Tuning a nanobody against a molybdopterin synthase sulfur carrier subunit

The nanobody in this study covered a surface made of one strand, the loops on either side of it and the end of a neighboring helix. That surface, a mixture of hydrophobic and charged side chains, belonged to the molybdopterin synthase sulfur carrier subunit from Euryarchaeota. Every structure described here, and every gain, loss or tie in binding, was computed rather than measured.

Target sequence: MVKVKLFANFREIAGVREVEIDARDVYELLNKLVVEFPKMRELVFEGDRVREYVNIMVNEDLVRGNKDLSPSDVVAIFPPVSGGK

Starting nanobody sequence: QVQLVESGGGLVQAGGSLRLSCAASGRTDSIDAMAWFRQAPGKEREFVAAVRDYTIKIYADSVKGRFTISRDNAKNTVFLQMNSLKPEDTAVYYCAAAVRYINLLNPEEYEYWGQGTQVTVSS

Predicted structure:
């Protein structure tokens, strides 16, 4: 299972800092995450598309789009950086 | 119609390890999620760890990195491996199961409960 670290509003909605999810890629992981925590859906998705504003890192590398995952991977999910970035 | 039986509790010194087991019987094919909760004297029952199918595991922040929840599909058994135990881990540990989709952290939503197993961590 892939380790998922949750920050800011994601952590607050989940009630925990970290979860483990069985997912083959980032999009599968995000779908399972919002099924488990429905209040995250509007933060992560606009319709069927992942919002550009959600930041996703895999092993400290920022990811745009989908990426394959291995069980040893660590995914971090956080909102846009304050200060207009 | 699910019955849960915990085992593996006991007395252990700080820094030690214990492995709790929870065996489910009855209509186990309907189980969606299993979890561990604990209750120390004078405190409310608190979430420890949960697993839904094989899709997600959740740990309370206080046990993350020390405790591991796992499931044996063939035996309808869930385990809690507890490492680096601390005196504050002392509690009665309860196994819980849900046959519906629920909020995994909320004890009030679990339909089935075991009788509990005592874990005592001495300094």
């Amino acid at each position: 299972m892939v380790k998922v670290k949750l920050f800011a509003n994601f952590r607050e909605i989940a009630g925990v800092r970290e979860v483990e999810i069985d997912a083959r890629d980032v999009y599968e992981l995000l779908n399972k995450l919002v099924v488990e925590f429905p209040k995250m859906r509007e933060l992560v998705f606009e319709g069927d598309r992942v919002r550009e504003y959600v930041n996703i890192m895999v092993n400290e590398d920022l990811v745009r789009g989908n990426k394959d995952l291995s069980p040893s991977d660590v995914v971090a999910i956080f909102p846009p950086v304050s200060g207009g970035k | 119609q699910v019955q849960l039986v915990e085992s593996g509790g006991g007395l252990v010194q700080a820094g030690g390890s214990l492995r709790l087991s929870c065996a489910a019987s009855g209509r186990t094919d309907s189980i969606d999620a299993m979890a561990w909760f604990r209750q120390a004297p004078g405190k409310e029952r608190e979430f420890v760890a949960a697993v839904r199918d094989y899709t997600i595991k959740i740990y309370a922040d206080s046990v993350k990195g020390r405790f591991t929840i796992s499931r044996d599909n063939a035996k309808n058994t869930v385990f809690l491996q507890m490492n680096s135990l601390k005196p504050e881990d002392t509690a009665v540990y309860y196994c819980a199961a849900a046959v519906r989709y629920i909020n995994l952290l909320n004890p009030e939503e679990y339909e089935y409960w075991g009788q509990g197993t005592q874990v005592t961590v001495s300094s």

Residues are numbered sequentially along each chain, not by an antibody numbering scheme. In the starting model, the binder's CDR2 loop ran along the target strand, with backbone hydrogen bonds from Thr55 to target Asp22 and from Lys57 to target Glu20. Binder Ile56 rested on target Val19, Ile21 and Glu36, and binder Ile58 on target Val16, Val19 and Phe37. Binder Arg52, Asp61 and Lys64 formed salt bridges with target Glu36, Arg17 and Glu18, respectively. From CDR3, Tyr101 and Leu104 met the helix end, and Leu105 touched target Gly15. Each design mutated the binder and was compared with the parent sequence, meaning the best one found up to that point.

The first design changed leucine 104 to phenylalanine, and its predicted affinity was far lower than that of the parent sequence. The ring lay against target Glu36, as leucine had. Binder Arg52 and Leu105 picked up some packing, but Tyr101 lost its hold on target Val35, suggesting that the bulkier residue disturbed the way CDR3 sat on the helix.

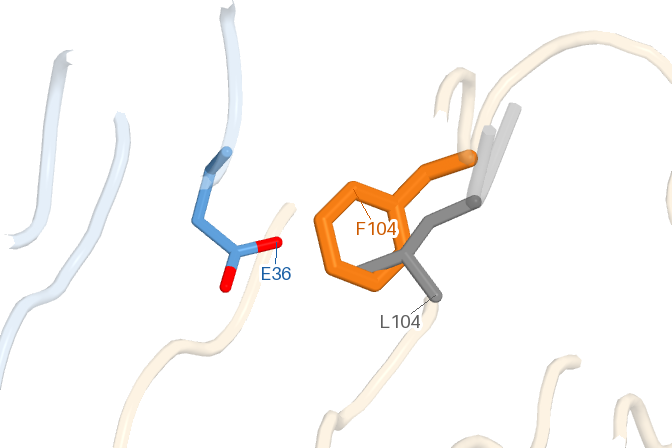
Leucine 104 to phenylalanine beside target Glu36, with the old side chain in gray, the new one in orange and the target in blue. These views use one predicted model apiece and draw its polar contacts as dashes; the description keeps to bonds found in a majority of the models.

After mutation of tyrosine 59 to alanine in CDR2, the modelled complex was about as strong as before. Tyrosine had only grazed target Val16, Glu18 and Glu20, and alanine still grazed the first two, so the ring appeared to contribute little. Binder Tyr101 also lost its hydrogen bonds to the target backbone, at no evident net cost.

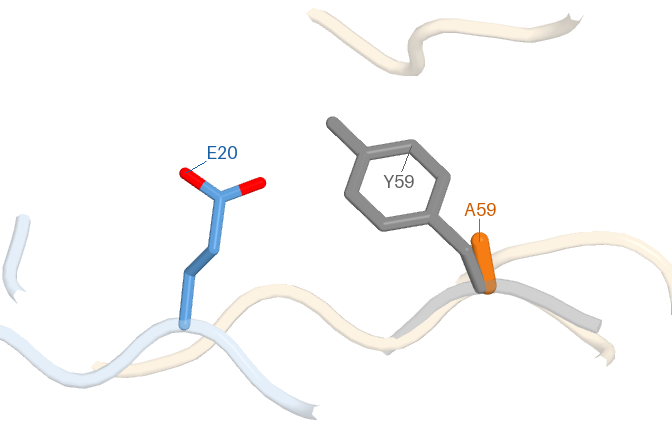
Tyrosine 59 to alanine, shown with target Glu20.

With tyrosine 54 changed to aspartate and tyrosine 59 to histidine, the binder was predicted to bind more tightly, and this became the parent sequence. Both CDR2 positions stayed on the fringe, 54 near target Met1 and Asp22, and 59 near target Val16, Glu18 and Glu20. The contacts did not explain the gain, and neither mutation could be credited alone.

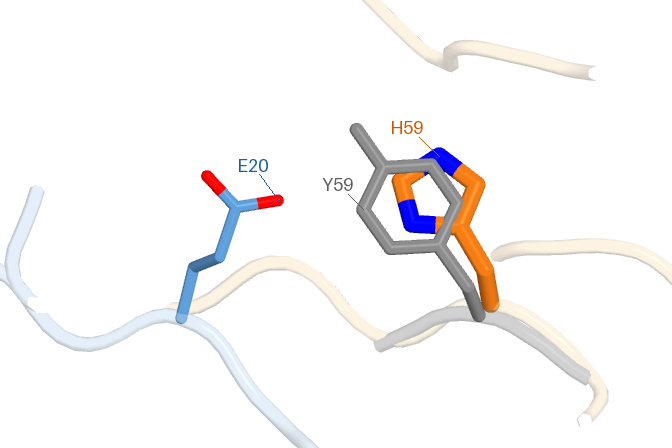
Tyrosine 59 to histidine, shown with target Glu20.

With isoleucine 56 changed to lysine, predicted binding came out far weaker. Isoleucine had covered target Val19, Ile21 and Glu36, whereas the variant could not be placed reliably on the target. Burying a charge against two hydrophobic side chains was probably costly, even with a glutamate nearby.

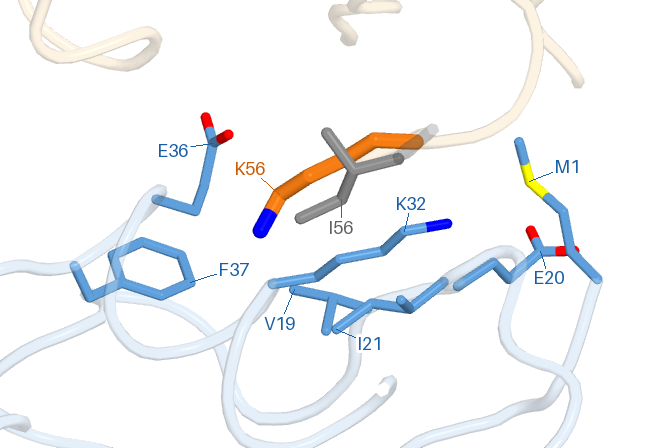
Isoleucine 56 to lysine, laid onto the earlier design's pose among target residues including Val19, Ile21 and Glu36.

The next design combined arginine 52 to glutamine with isoleucine 56 to valine, and computed affinity fell steeply. At position 52, the salt bridge to target Glu36 gave way to a hydrogen bond from a neutral side chain. Valine, one carbon shorter than isoleucine, kept Glu36 but no longer packed against target Val19 or Ile21. Either loss could have mattered, and a new backbone hydrogen bond between binder Leu104 and Glu36 did not compensate.

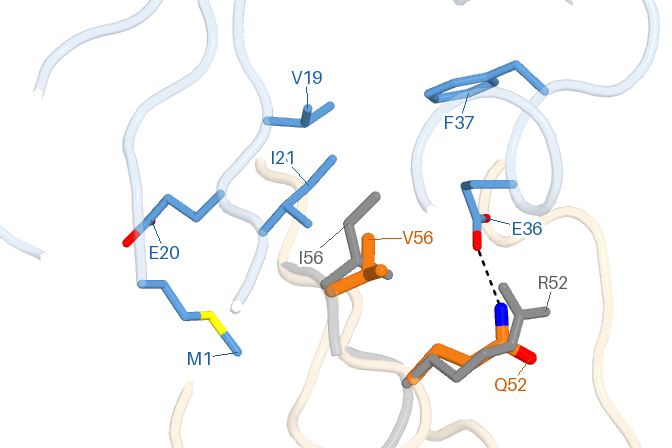
Arginine 52 to glutamine and isoleucine 56 to valine, with target residues including Val19, Ile21 and Glu36.

When isoleucine 56 to valine was introduced along with isoleucine 58 to phenylalanine, predicted binding declined sharply. Phenylalanine retained isoleucine's partners, target Val16, Val19 and Phe37, while valine again fell short of Val19 and Ile21. Binder Leu104 also slipped off target Glu36. The shortened side chain at 56 was a likely contributor, although it was never tested alone.

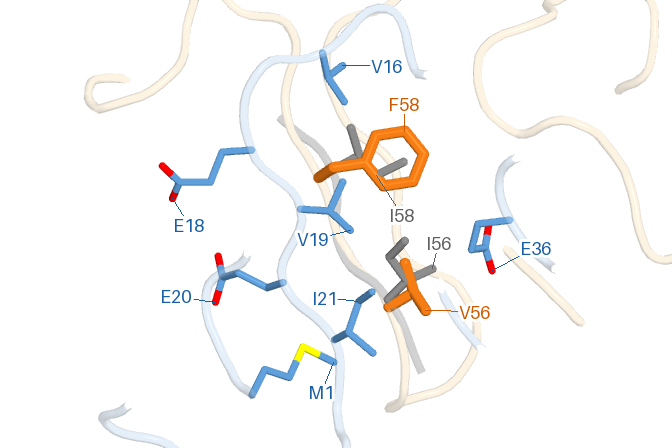
Isoleucine 56 to valine and isoleucine 58 to phenylalanine, with target residues including Val16, Val19, Ile21 and Glu36.

The aspartate 54 to lysine variant had a higher predicted affinity and took over as the parent sequence. Aspartate had lain loosely near target Met1 and Asp22, while lysine brushed Asp22 and Lys32, and binder Leu104 eased away from target Glu36. No salt bridge appeared, but replacing a negative charge with a positive one near Asp22 may have turned repulsion into a mild attraction.

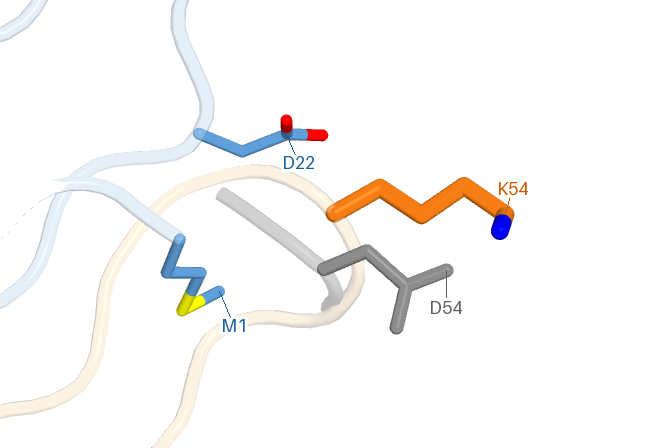
Aspartate 54 to lysine, near target Met1 and Asp22.

Owing to a mutation of lysine 54 to valine, the modelled complex weakened. Valine made only glancing contact with target Met1 and Asp22, and binder Leu104 regained its packing on target Glu36. The result fit the idea that a positive charge helped at this acidic edge.

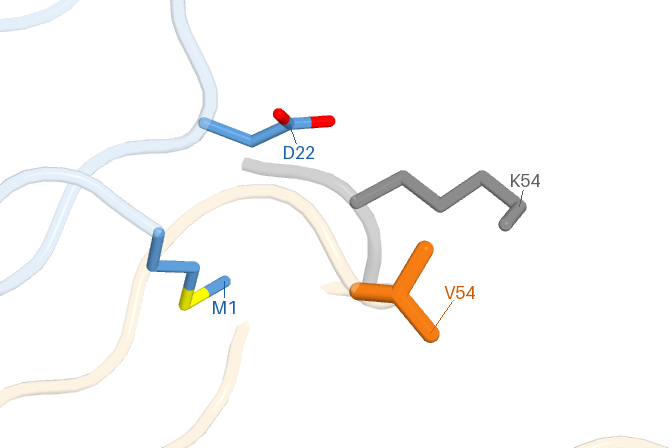
Lysine 54 to valine, near target Met1 and Asp22.

Once threonine 55 was changed to asparagine and leucine 104 to histidine, the binder was predicted to hold the target far more loosely. Asparagine kept the backbone bond to target Asp22 and added a hydrogen bond to target Lys32. Histidine settled against target Phe37, whereas leucine had just skimmed Glu36. These added contacts did not account for the drop, and the two effects could not be separated.

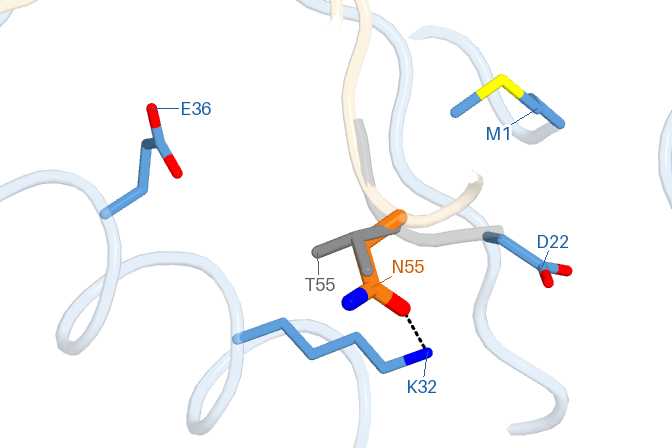
Threonine 55 to asparagine, with target Met1, Asp22, Lys32 and Glu36.

With threonine 55 changed to histidine and tyrosine 101 to valine, computed binding came out much weaker. The backbone bond to target Asp22 survived, but valine made no lasting contact where tyrosine had leaned on target Val35 and Glu36. Binder Ile56 also lost target Val19. Valine may have been too short to reach the helix, though histidine could have shared the blame.

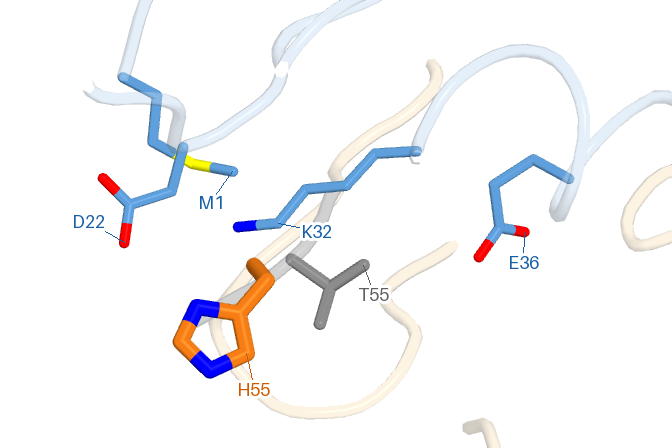
Threonine 55 to histidine, with target Met1, Asp22, Lys32 and Glu36.

Another design changed leucine 104 to threonine, and predicted binding went down. Threonine hydrogen-bonded to target Glu36, which leucine had scarcely touched, and binder Ile58 gained packing on the same glutamate. The contacts gave no clear reason for the loss, but an exposed hydrogen bond often earns little because it replaces bonds to water.

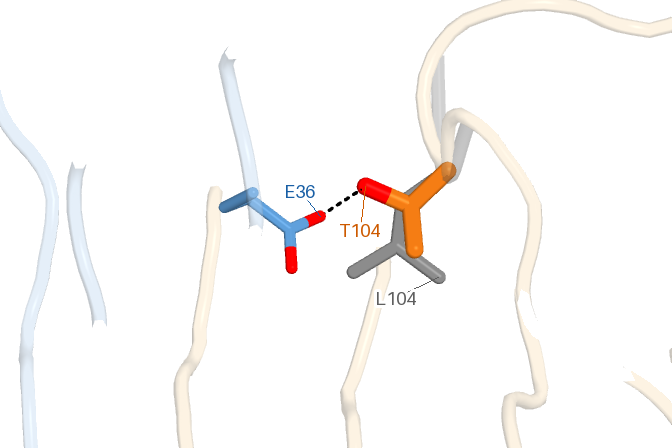
Leucine 104 to threonine, beside target Glu36.

When threonine 55 to leucine and leucine 105 to glycine were introduced together, predicted binding declined severely. Threonine had shared a backbone bond with target Asp22, and Leu105 had lightly touched target Ala14, Gly15 and Val16. The variant had no dependable modelled position, so its contacts were unknown. Losing β-branching at 55 or adding flexibility at 105 might have unsettled the loops.

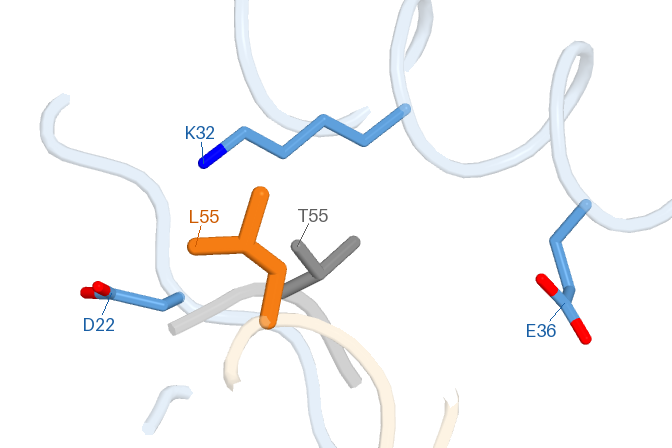
Threonine 55 to leucine, with target Asp22, Lys32 and Glu36.

The leucine 105 to serine variant had a far lower predicted affinity. Serine did not keep even leucine's light contact with target Ala14, Gly15 and Val16, although binder Thr55 and Leu104 gained packing elsewhere. Leucine may have shielded this small nonpolar patch or supported the shape of CDR3, so a sparse set of contacts did not make it dispensable.

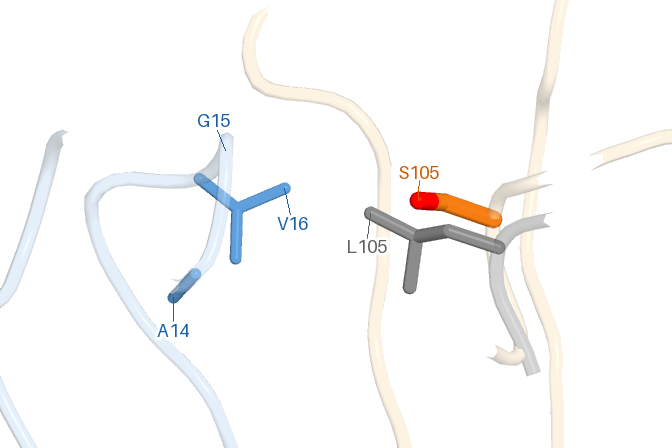
Leucine 105 to serine, facing target Ala14, Gly15 and Val16.

Owing to a mutation of isoleucine 56 to tyrosine, the computed complex weakened greatly. No trustworthy arrangement emerged to replace isoleucine's fit against target Val19, Ile21 and Glu36. The ring was probably too large, which, together with the lysine and valine designs, suggested a site selective for both size and hydrophobicity.

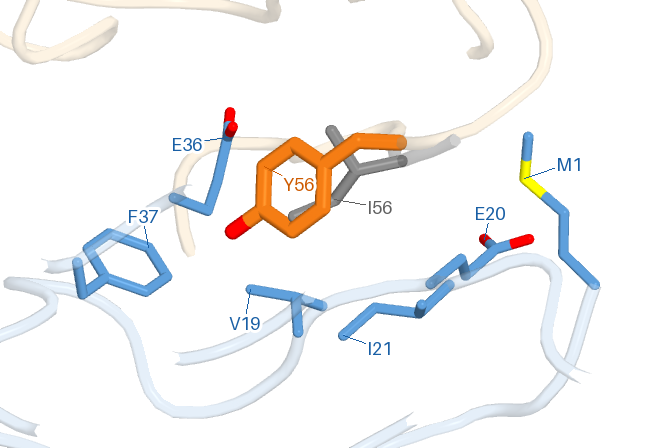
Isoleucine 56 to tyrosine, with target residues including Val19, Ile21, Glu36 and Phe37.

Once lysine 57 was changed to arginine, the binder was predicted to bind about as before. Arginine preserved the packing on target Met1 and the backbone bond to target Glu20, and added packing and a salt bridge with Glu20. The ion pair may only have repaid the cost of shedding water and restraining a long side chain.

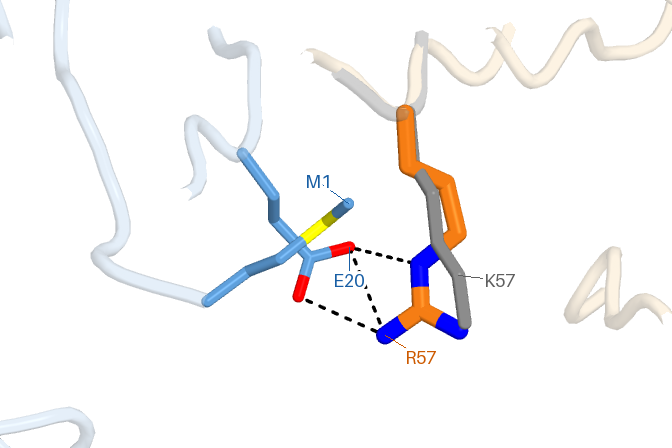
Lysine 57 to arginine, with target Met1 and Glu20.

With lysine 57 changed to arginine and leucine 104 to tyrosine, predicted binding came out weaker than for the parent sequence. Arginine made the same contacts as in the previous design. Tyrosine packed against and hydrogen-bonded to target Glu36, which leucine had only skimmed, and binder Ile56 gained target Phe37. Because arginine alone had been neutral, tyrosine was the likelier cause, despite its extra contacts.

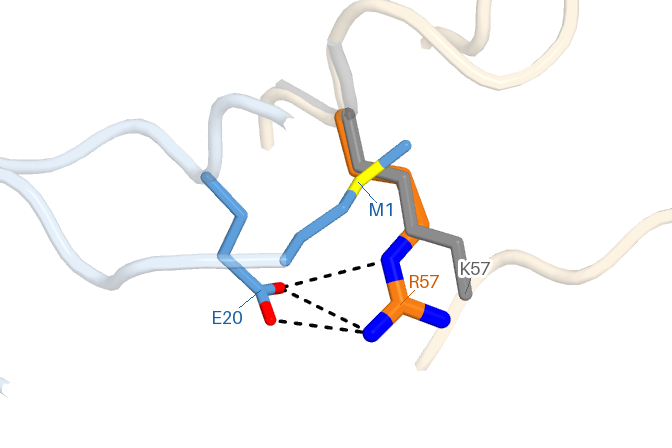
Lysine 57 to arginine, as modelled in the double mutant, with target Met1 and Glu20.

A further design paired lysine 57 to isoleucine with tyrosine 101 to histidine, and predicted binding went up, making it the parent sequence. Isoleucine kept the packing on target Met1 and the backbone bond to target Glu20, and its β-branched shape may have favored the strand conformation. Tyrosine had packed on target Val35 and Glu36, while histidine packed on Val35 and hydrogen-bonded to its backbone. Either mutation, or both, could have supplied the gain.

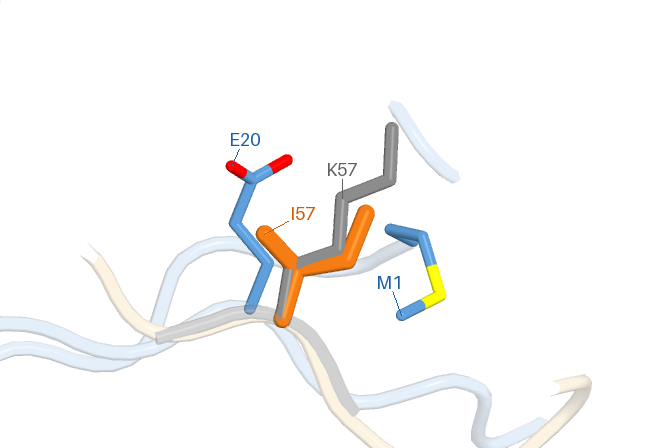
Lysine 57 to isoleucine, with target Met1 and Glu20.

That design was the best overall, with a confidently modelled interface and far stronger predicted binding than the starting nanobody. It carried tyrosine 54 to lysine, lysine 57 to isoleucine, tyrosine 59 to histidine and tyrosine 101 to histidine.

Final nanobody sequence: QVQLVESGGGLVQAGGSLRLSCAASGRTDSIDAMAWFRQAPGKEREFVAAVRDKTIIIHADSVKGRFTISRDNAKNTVFLQMNSLKPEDTAVYYCAAAVRHINLLNPEEYEYWGQGTQVTVSS

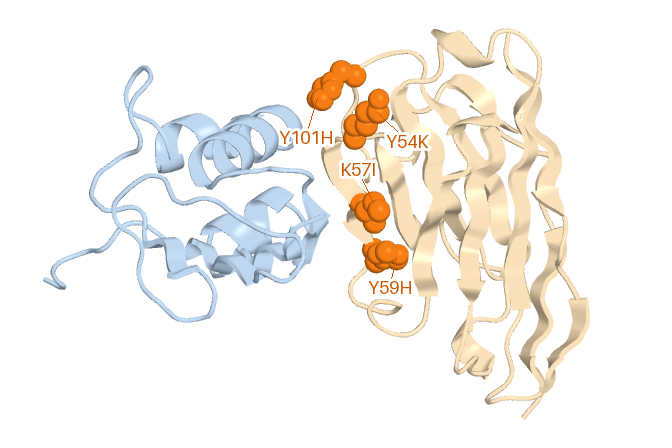
The whole final complex, with the target in pale blue, the binder in pale orange and the side chains that differ from the start as orange spheres.

Against this target, the predictions favored a CDR2 that paired its backbone with target Glu20 and Asp22 and laid isoleucines at 56 and 58 over the hydrophobic patch around target Val19. Binder Arg52, Asp61 and Lys64 kept their salt bridges to target Glu36, Arg17 and Glu18, although none was tested alone. The gains came around this core, with a positive side chain at binder position 54 and with isoleucine at 57 combined with a histidine at 101 that reached target Val35. Position 59 tolerated both small and aromatic residues.

The predictions also favored keeping the binder's Thr55, which was only ever changed alongside other residues, and its leucines at 104 and 105. They argued against charged, bulky or shortened side chains at 56, aromatic or polar ones at 104, and small ones at 105. An extra hydrogen bond or salt bridge was not, in itself, a reliable sign of tighter predicted binding.